User: Which surface of TsaE, a tRNA threonylcarbamoyladenosine biosynthesis protein from Chrysiogenaceae, does this nanobody cover?

Target: MTTEIKVTTSSEDDTFSLGETIASRIPGPIIIGLKGQLGAGKTTLVKGIARGLGIDPDTVTSPTYSIAQHYEASPHSLCHCDLYRLHSEDDFYHSGIDEMLEDAIAVVEWPEMLPAAITTSSAYGEITLSAISEHERLVSLRLPFWAEGQELPAGE

Starting nanobody: QVKLEESGGGLVQAGGSLRLSCAASGSLDSFTDMGWFRQAPGKEREFVADIFIRIPFTYYADSVKGRFTIYRDNYKNTVYLQMNSLKPEDTAVYYCNAALRGSRKNYWGQGTQVTVSS

Advisor: It covers the target's helix from Asp14 to Arg25, the strand around Ile5, patches near Leu53 and Pro75, and the tail from Trp146 onward. Numbering is sequential along each chain, including the nanobody. Every structure and binding outcome here comes from computation, not experiment.

User: What do R104N and K105W do in CDR3? Binder Arg104 hydrogen-bonds to the target's Ile26 backbone and lies against Leu53 and Pro75, while binder Lys105 meets Glu156.

Advisor: They are predicted to weaken binding greatly, and no reliable pose emerges. Asparagine may be too short to reach, or tryptophan may suit the acidic tail poorly.

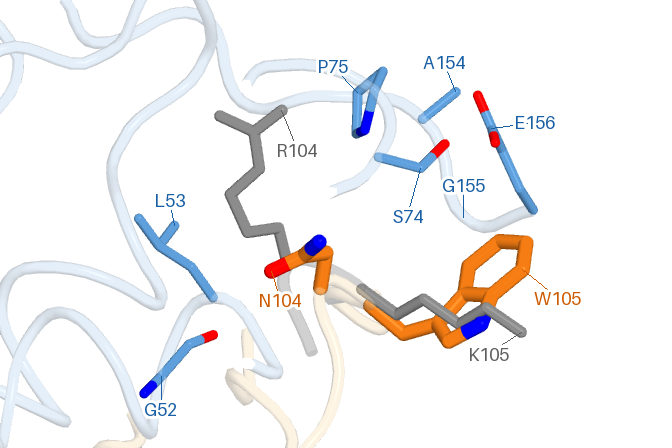
R104N and K105W overlaid on the earlier pose near Leu53, Pro75 and Glu156, with old side chains gray, new ones orange and target residues blue. Only one of the repeated predictions is pictured each time, with dashes for its possible hydrogen bonds; the text follows the consensus of the predictions, so the two can differ.

User: And N97E with S103T? Binder Asn97 hydrogen-bonds to target Arg25, and binder Ser103 grazes Ser24 and Gly52.

Advisor: This variant is also predicted to weaken binding sharply, leaving its placement uncertain. Glutamate might seem a natural partner for arginine, but its extra length may not fit.

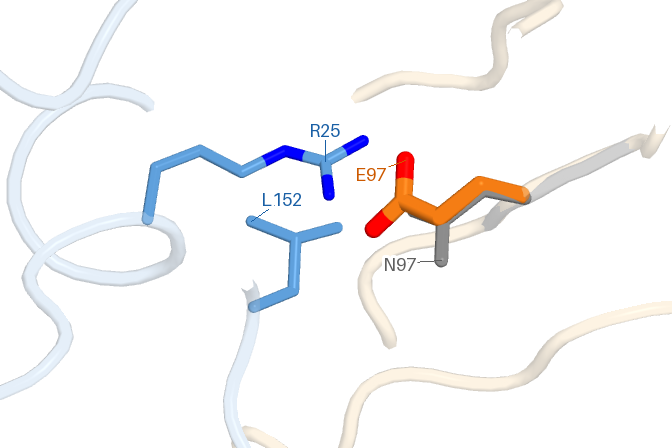
N97E overlaid on the earlier pose by target Arg25 and Leu152.

User: How about D50E, Y59D and N106E? Binder Asp50 brushes target Arg25 and Trp146, binder Tyr59 rests on Ile5 and Ala147, and binder Asn106 hydrogen-bonds to the Pro153 backbone.

Advisor: Predicted binding weakens severely, with no dependable pose. Removing an aromatic ring and adding negative charge near the target's acidic tail could both hurt.

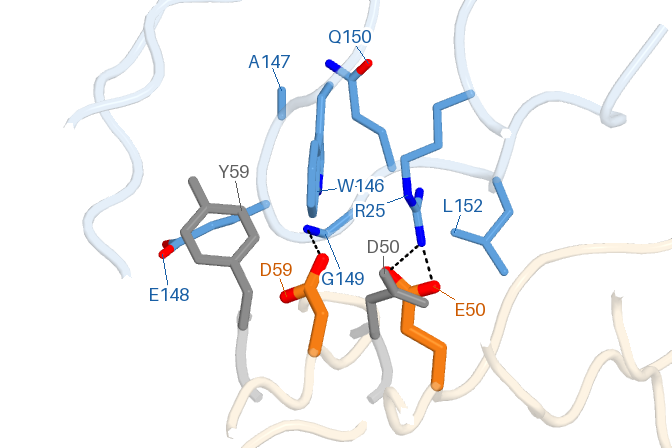
Y59D and D50E with target Arg25, Trp146 and Ala147.

User: What about D33E, D50I and L100T? Binder Asp33 touches target Thr21 and forms a salt bridge with Arg25. Binder Asp50 skims Arg25 and Trp146, and binder Leu100 skims Ser24.

Advisor: These are predicted to weaken binding heavily, again without a trustworthy pose. Lengthening one acid and removing another may disturb the setting for target Arg25.

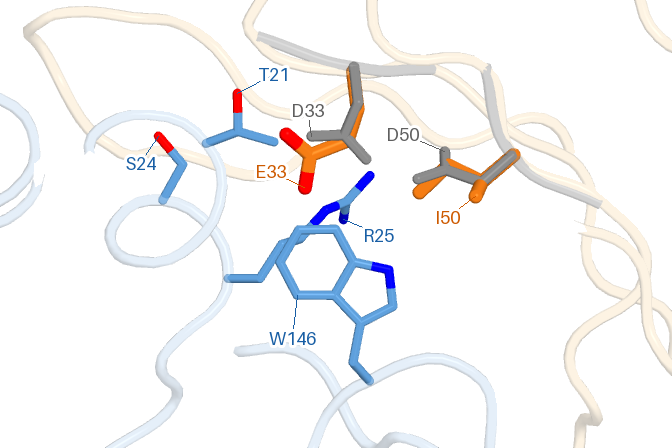
D33E and D50I overlaid on the earlier pose around target Thr21, Arg25 and Trp146.

User: Take R101I and R104Q. Binder Arg101 pairs with target Glu20 but lies near the like-charged Arg51. Binder Arg104 contacts Ile26, Leu53 and Pro75.

Advisor: The pair is predicted to strengthen binding, so this becomes the working design. Binder Gln104 keeps the Ile26 backbone bond and Leu53 contact, while binder Ile101 only grazes Glu20 and Ser24. Binder Arg45, Arg54 and Trp108 gain contacts with target Leu152, Ser17 and Pro153, respectively. Glutamine may supply enough reach without the charge, though neither mutation is isolated.

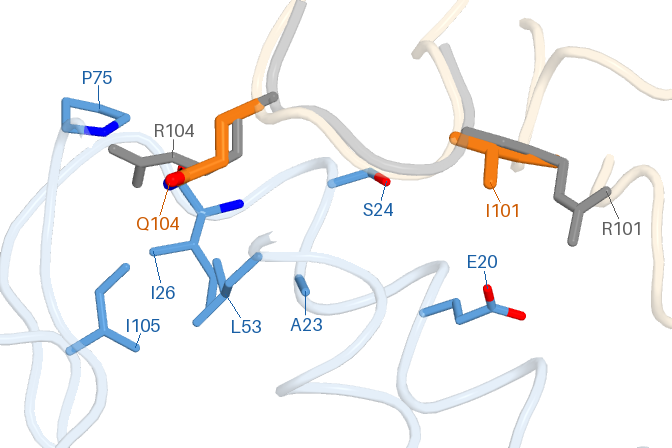
R104Q and R101I among target Glu20, Ser24, Ile26 and Leu53.

User: On that design, what of A99P and N106H? Binder Ala99 rests on target Arg25, and binder Asn106 now only brushes Arg25 and Gln150.

Advisor: Binding is predicted to strengthen, and both mutations join the working design. Binder Pro99 lies against target Ser24 and Arg25, while binder His106 hydrogen-bonds to the Ser24 backbone and touches Gly155. Binder Thr32 also gains a bond to Ser24, although the new Arg45 and Trp108 contacts go. Proline may stiffen CDR3 while histidine fastens it to the helix.

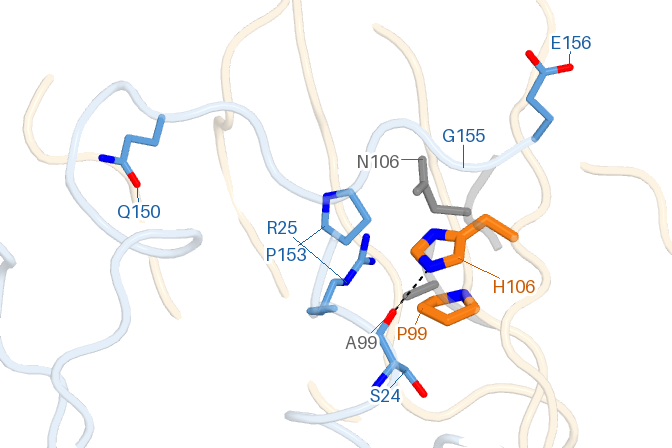
N106H and A99P beside target Ser24, Arg25 and Gly155.

User: What happens with R54S and Q104I? Binder Arg54 touches target Ser17. Binder Gln104 now hydrogen-bonds to the backbones of Leu53, Ser74 and His76.

Advisor: They are predicted to weaken binding substantially. Binder Ile104 lies against target Leu53 and Pro75, but its side chain cannot hydrogen-bond, and binder Ser54 hardly reaches the helix. The exposed backbone probably needs a polar partner.

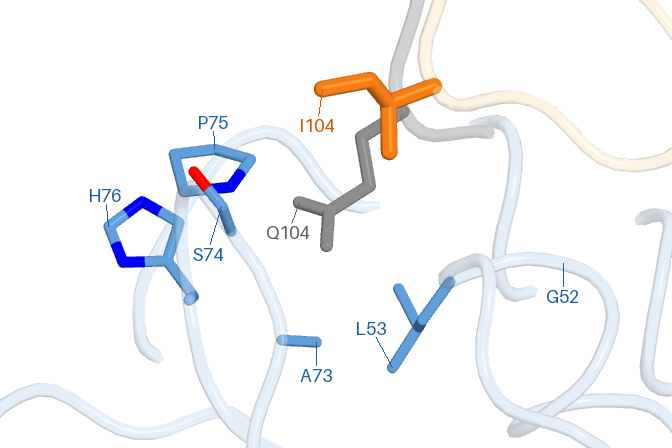
Q104I beside target Leu53, Ser74, Pro75 and His76.

User: And D50R with Y59N? Binder Asp50 sits at the edge of target Arg25 and Trp146, while binder Tyr59 covers Ile5 and bonds to the Trp146 backbone.

Advisor: A large weakening of binding is predicted. Binder Arg50 bonds to the Trp146 backbone but brings positive charge close to target Arg25, and binder Asn59 scarcely touches Ile5. Repulsion and lost packing are both plausible causes.

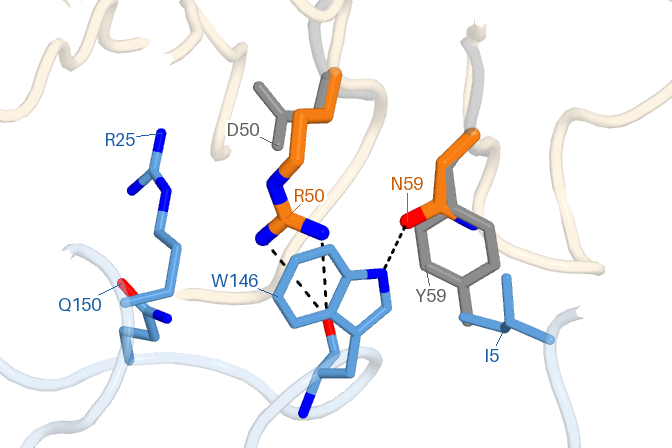
D50R and Y59N with target Ile5, Arg25 and Trp146.

User: What about F57W and H106S? Binder Phe57 lies on target Ile5 and Val7, and binder His106 contacts Ser24 and Gly155.

Advisor: This variant is predicted to weaken binding greatly. The nanobody takes a different pose, with its Trp57 at target His87 and Asp91 and its Ser106 bonded to the His70 backbone. A bulkier ring or the missing histidine may unsettle the original fit.

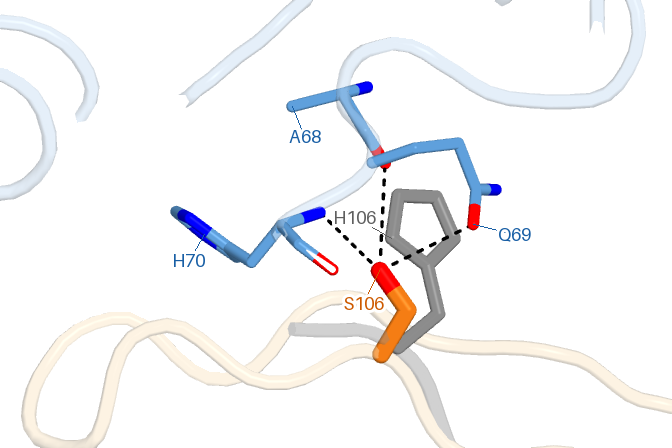
H106S near target Ala68, Gln69 and His70, with the old binder overlaid on the new pose.

User: How do R54Q and F57M fare? The binder's original residues touch target Ser17 and the Ile5–Val7 patch, respectively.

Advisor: Predicted binding weakens markedly. Binder Gln54 still meets Ser17, but binder Met57 keeps only Val7, and binder Ile55 loses Asp14. A flexible chain probably covers this hydrophobic strand less well than a flat ring.

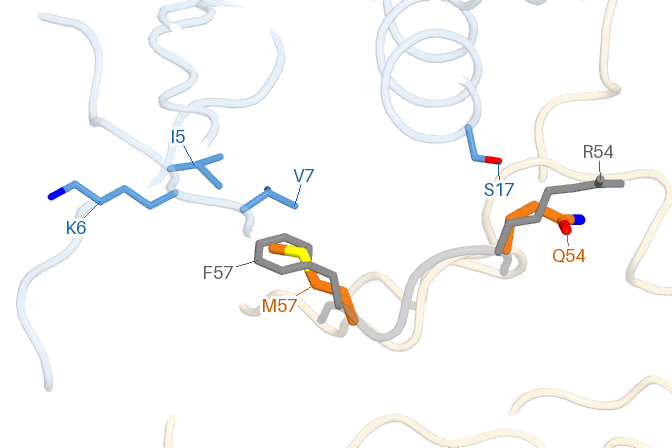
F57M and R54Q with target Ile5, Val7 and Ser17.

User: Consider T32V, F57Y and N97Y. Binder Thr32 rests on target Glu20 and Thr21 and bonds to Ser24, binder Phe57 covers Ile5 and Val7, and binder Asn97 bonds to Arg25.

Advisor: Together they are predicted to weaken binding severely. The pose changes, putting binder Val32 by target Ile67, Ile97 and Met100, binder Tyr57 by His87 and Asp91, and binder Tyr97 by Ser66. Losing small polar groups that grip the helix may be responsible.

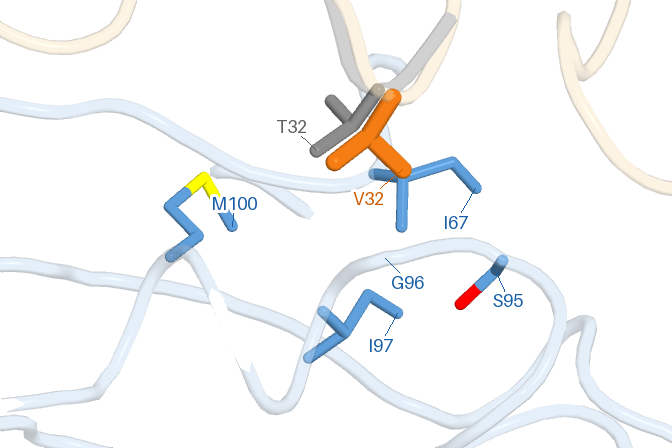
T32V near target Ile67, Ile97 and Met100, with the old binder overlaid on the new pose.

User: And G35Y, I55V and P99I? Binder Gly35 barely meets target Arg25, binder Ile55 sits on Asp14, Ser17 and Leu18, and binder Pro99 sits on Ser24 and Arg25.

Advisor: They are predicted to weaken binding drastically, and no convincing pose forms. Larger side chains could crowd target Arg25, while valine may underfill its site.

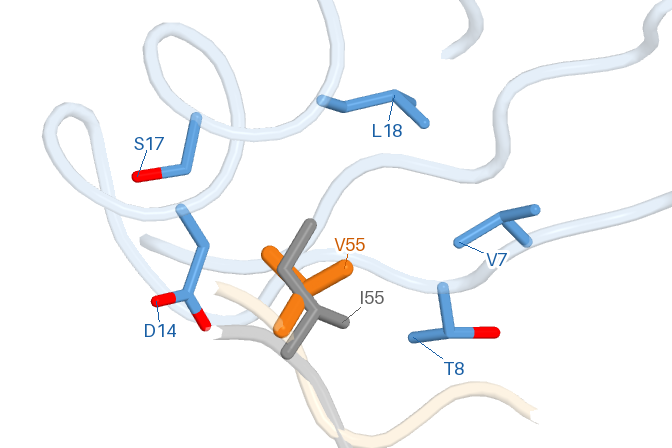
I55V overlaid on the earlier pose by target Asp14, Ser17 and Leu18.

User: What of I55Y and Y59L? Binder Ile55 spans target Asp14, Ser17 and Leu18, and binder Tyr59 contacts Ile5 and the Trp146 backbone.

Advisor: The prediction is that binding weakens considerably. Binder Tyr55 retains only Asp14, and binder Leu59 touches Ile5 and Trp146 without the hydrogen bond. Tyrosine probably fits the helix less snugly than isoleucine.

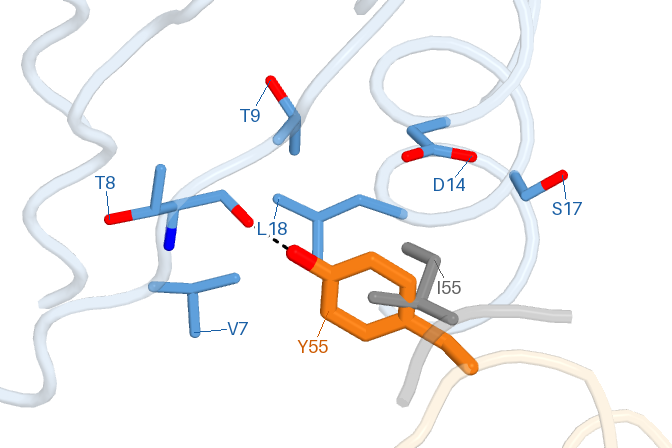
I55Y beside target Asp14, Ser17 and Leu18.

User: How about F52G and I55L? Binder Phe52 lies against target Leu18, Thr21 and Trp146, next to binder Ile55 on the helix.

Advisor: Binding is predicted to weaken greatly. Binder Gly52 makes no stable contact, and binder Leu55 keeps Asp14 and Leu18 but not Ser17. Binder Phe57 leaves the strand for target Thr21, perhaps shifting toward the gap the missing ring creates.

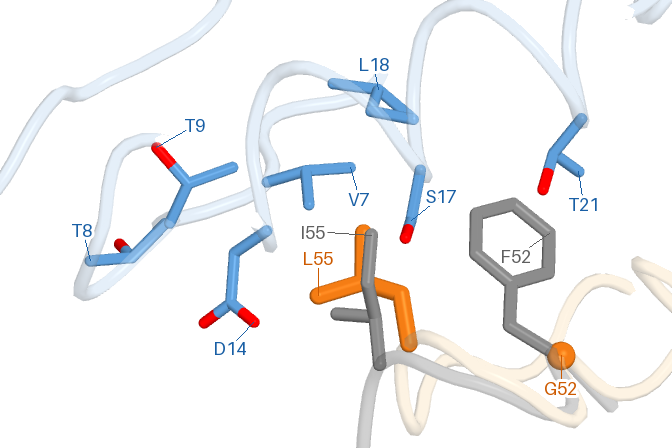
I55L and F52G with target Asp14, Ser17, Leu18 and Thr21.

User: Suppose I55L comes with N97S, changing the binder residue on target Asp14, Ser17 and Leu18 and the one bonded to Arg25?

Advisor: That too is predicted to weaken binding sharply, with no well-defined pose. Serine may fall short of Arg25, and leucine branches differently from isoleucine. Either could matter.

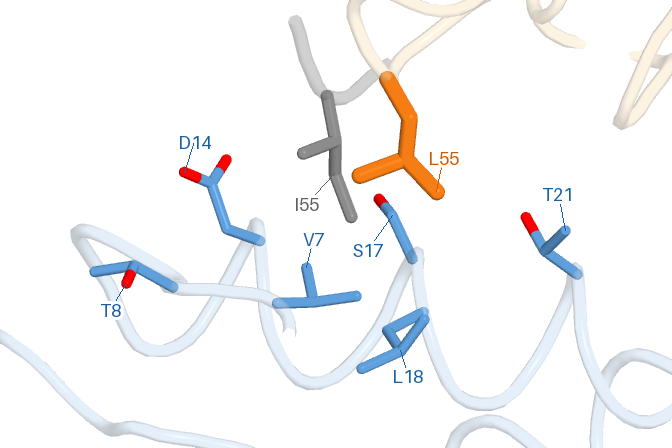
I55L with target Asp14, Ser17 and Leu18.

User: What about R54S with H106Y? Binder Arg54 touches target Ser17, and binder His106 bonds to the Ser24 backbone and touches Gly155.

Advisor: The variant is predicted to weaken binding, though less than R54S with Q104I. Binder Ser54 only grazes the helix. Binder Tyr106 bonds to the target's Arg25 backbone and contacts Leu152 and Pro153, but binder Thr32 loses its Ser24 bond. The larger ring may trade grip on Ser24 for tail contact.

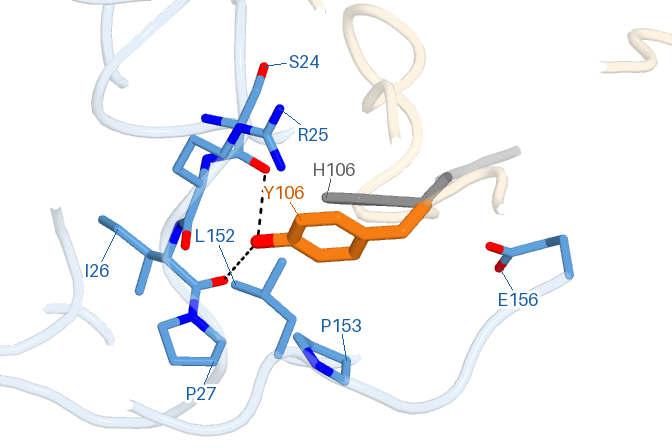
H106Y among target Ser24, Arg25, Leu152 and Pro153.

User: And L100K, I101R and S103T? Binder Leu100 has no stable target contact, binder Ile101 brushes Glu20 and Arg51, and binder Ser103 brushes Gly52 and Gly54.

Advisor: These are predicted to strengthen binding, and all enter the working design. Binder Arg101 restores the salt bridge with target Glu20, while binder Lys100 makes no lasting contact and Thr103 remains peripheral. Binder Arg45 and Trp108 regain the tail, though Arg54 leaves target Ser17. The salt bridge is a plausible contributor, which hints that the earlier gain owed more to R104Q than to R101I.

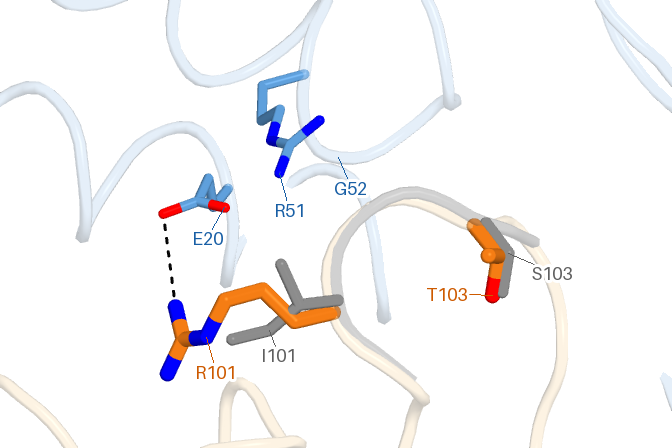
S103T and I101R with target Glu20, Arg51 and Gly52.

User: Which design is best overall?

Advisor: This latest one, carrying A99P, L100K, S103T, R104Q and N106H, with position 101 back to arginine. It is predicted to bind far more strongly than the start, with a confidently modelled interface.

Final nanobody: QVKLEESGGGLVQAGGSLRLSCAASGSLDSFTDMGWFRQAPGKEREFVADIFIRIPFTYYADSVKGRFTIYRDNYKNTVYLQMNSLKPEDTAVYYCNAPKRGTQKHYWGQGTQVTVSS

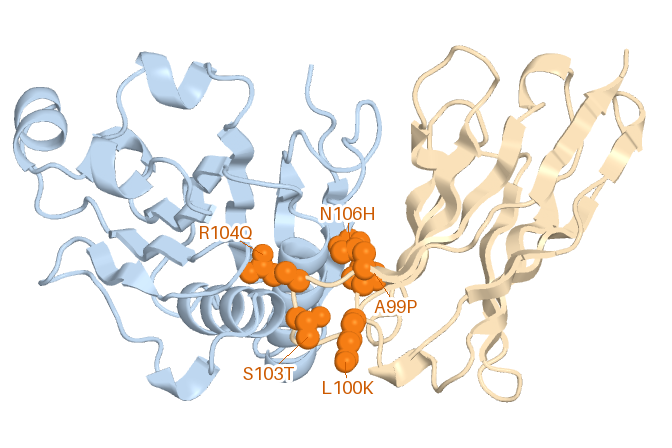
The final complex, with the target pale blue, the binder pale orange and side chains that differ from the start as orange spheres.

User: So what does this target want from a binder?

Advisor: The predictions favor surrounding target Arg25 with short acids at binder positions 33 and 50, asparagine at 97 and proline at 99. Along the same helix, they favor binder Thr32 and His106 hydrogen-bonding to Ser24, and binder Arg101 pairing with Glu20. At binder position 104, glutamine offers a neutral, polar partner for the target backbone at Leu53, Ser74 and His76.

Hydrophobic contact is favored from binder Phe52 on target Thr21 and Trp146, binder Ile55 on Ser17 and Leu18, and binder Phe57 and Tyr59 over the Ile5 strand. The binder's framework residues Phe37, Arg45, Phe47 and Trp108 hold the target's tail.

The predictions disfavor positive charge or extra bulk beside target Arg25, reshaping the hydrophobic CDR2 residues, and losing polarity at binder position 104. Because every variant combines mutations, each single-position preference remains an inference.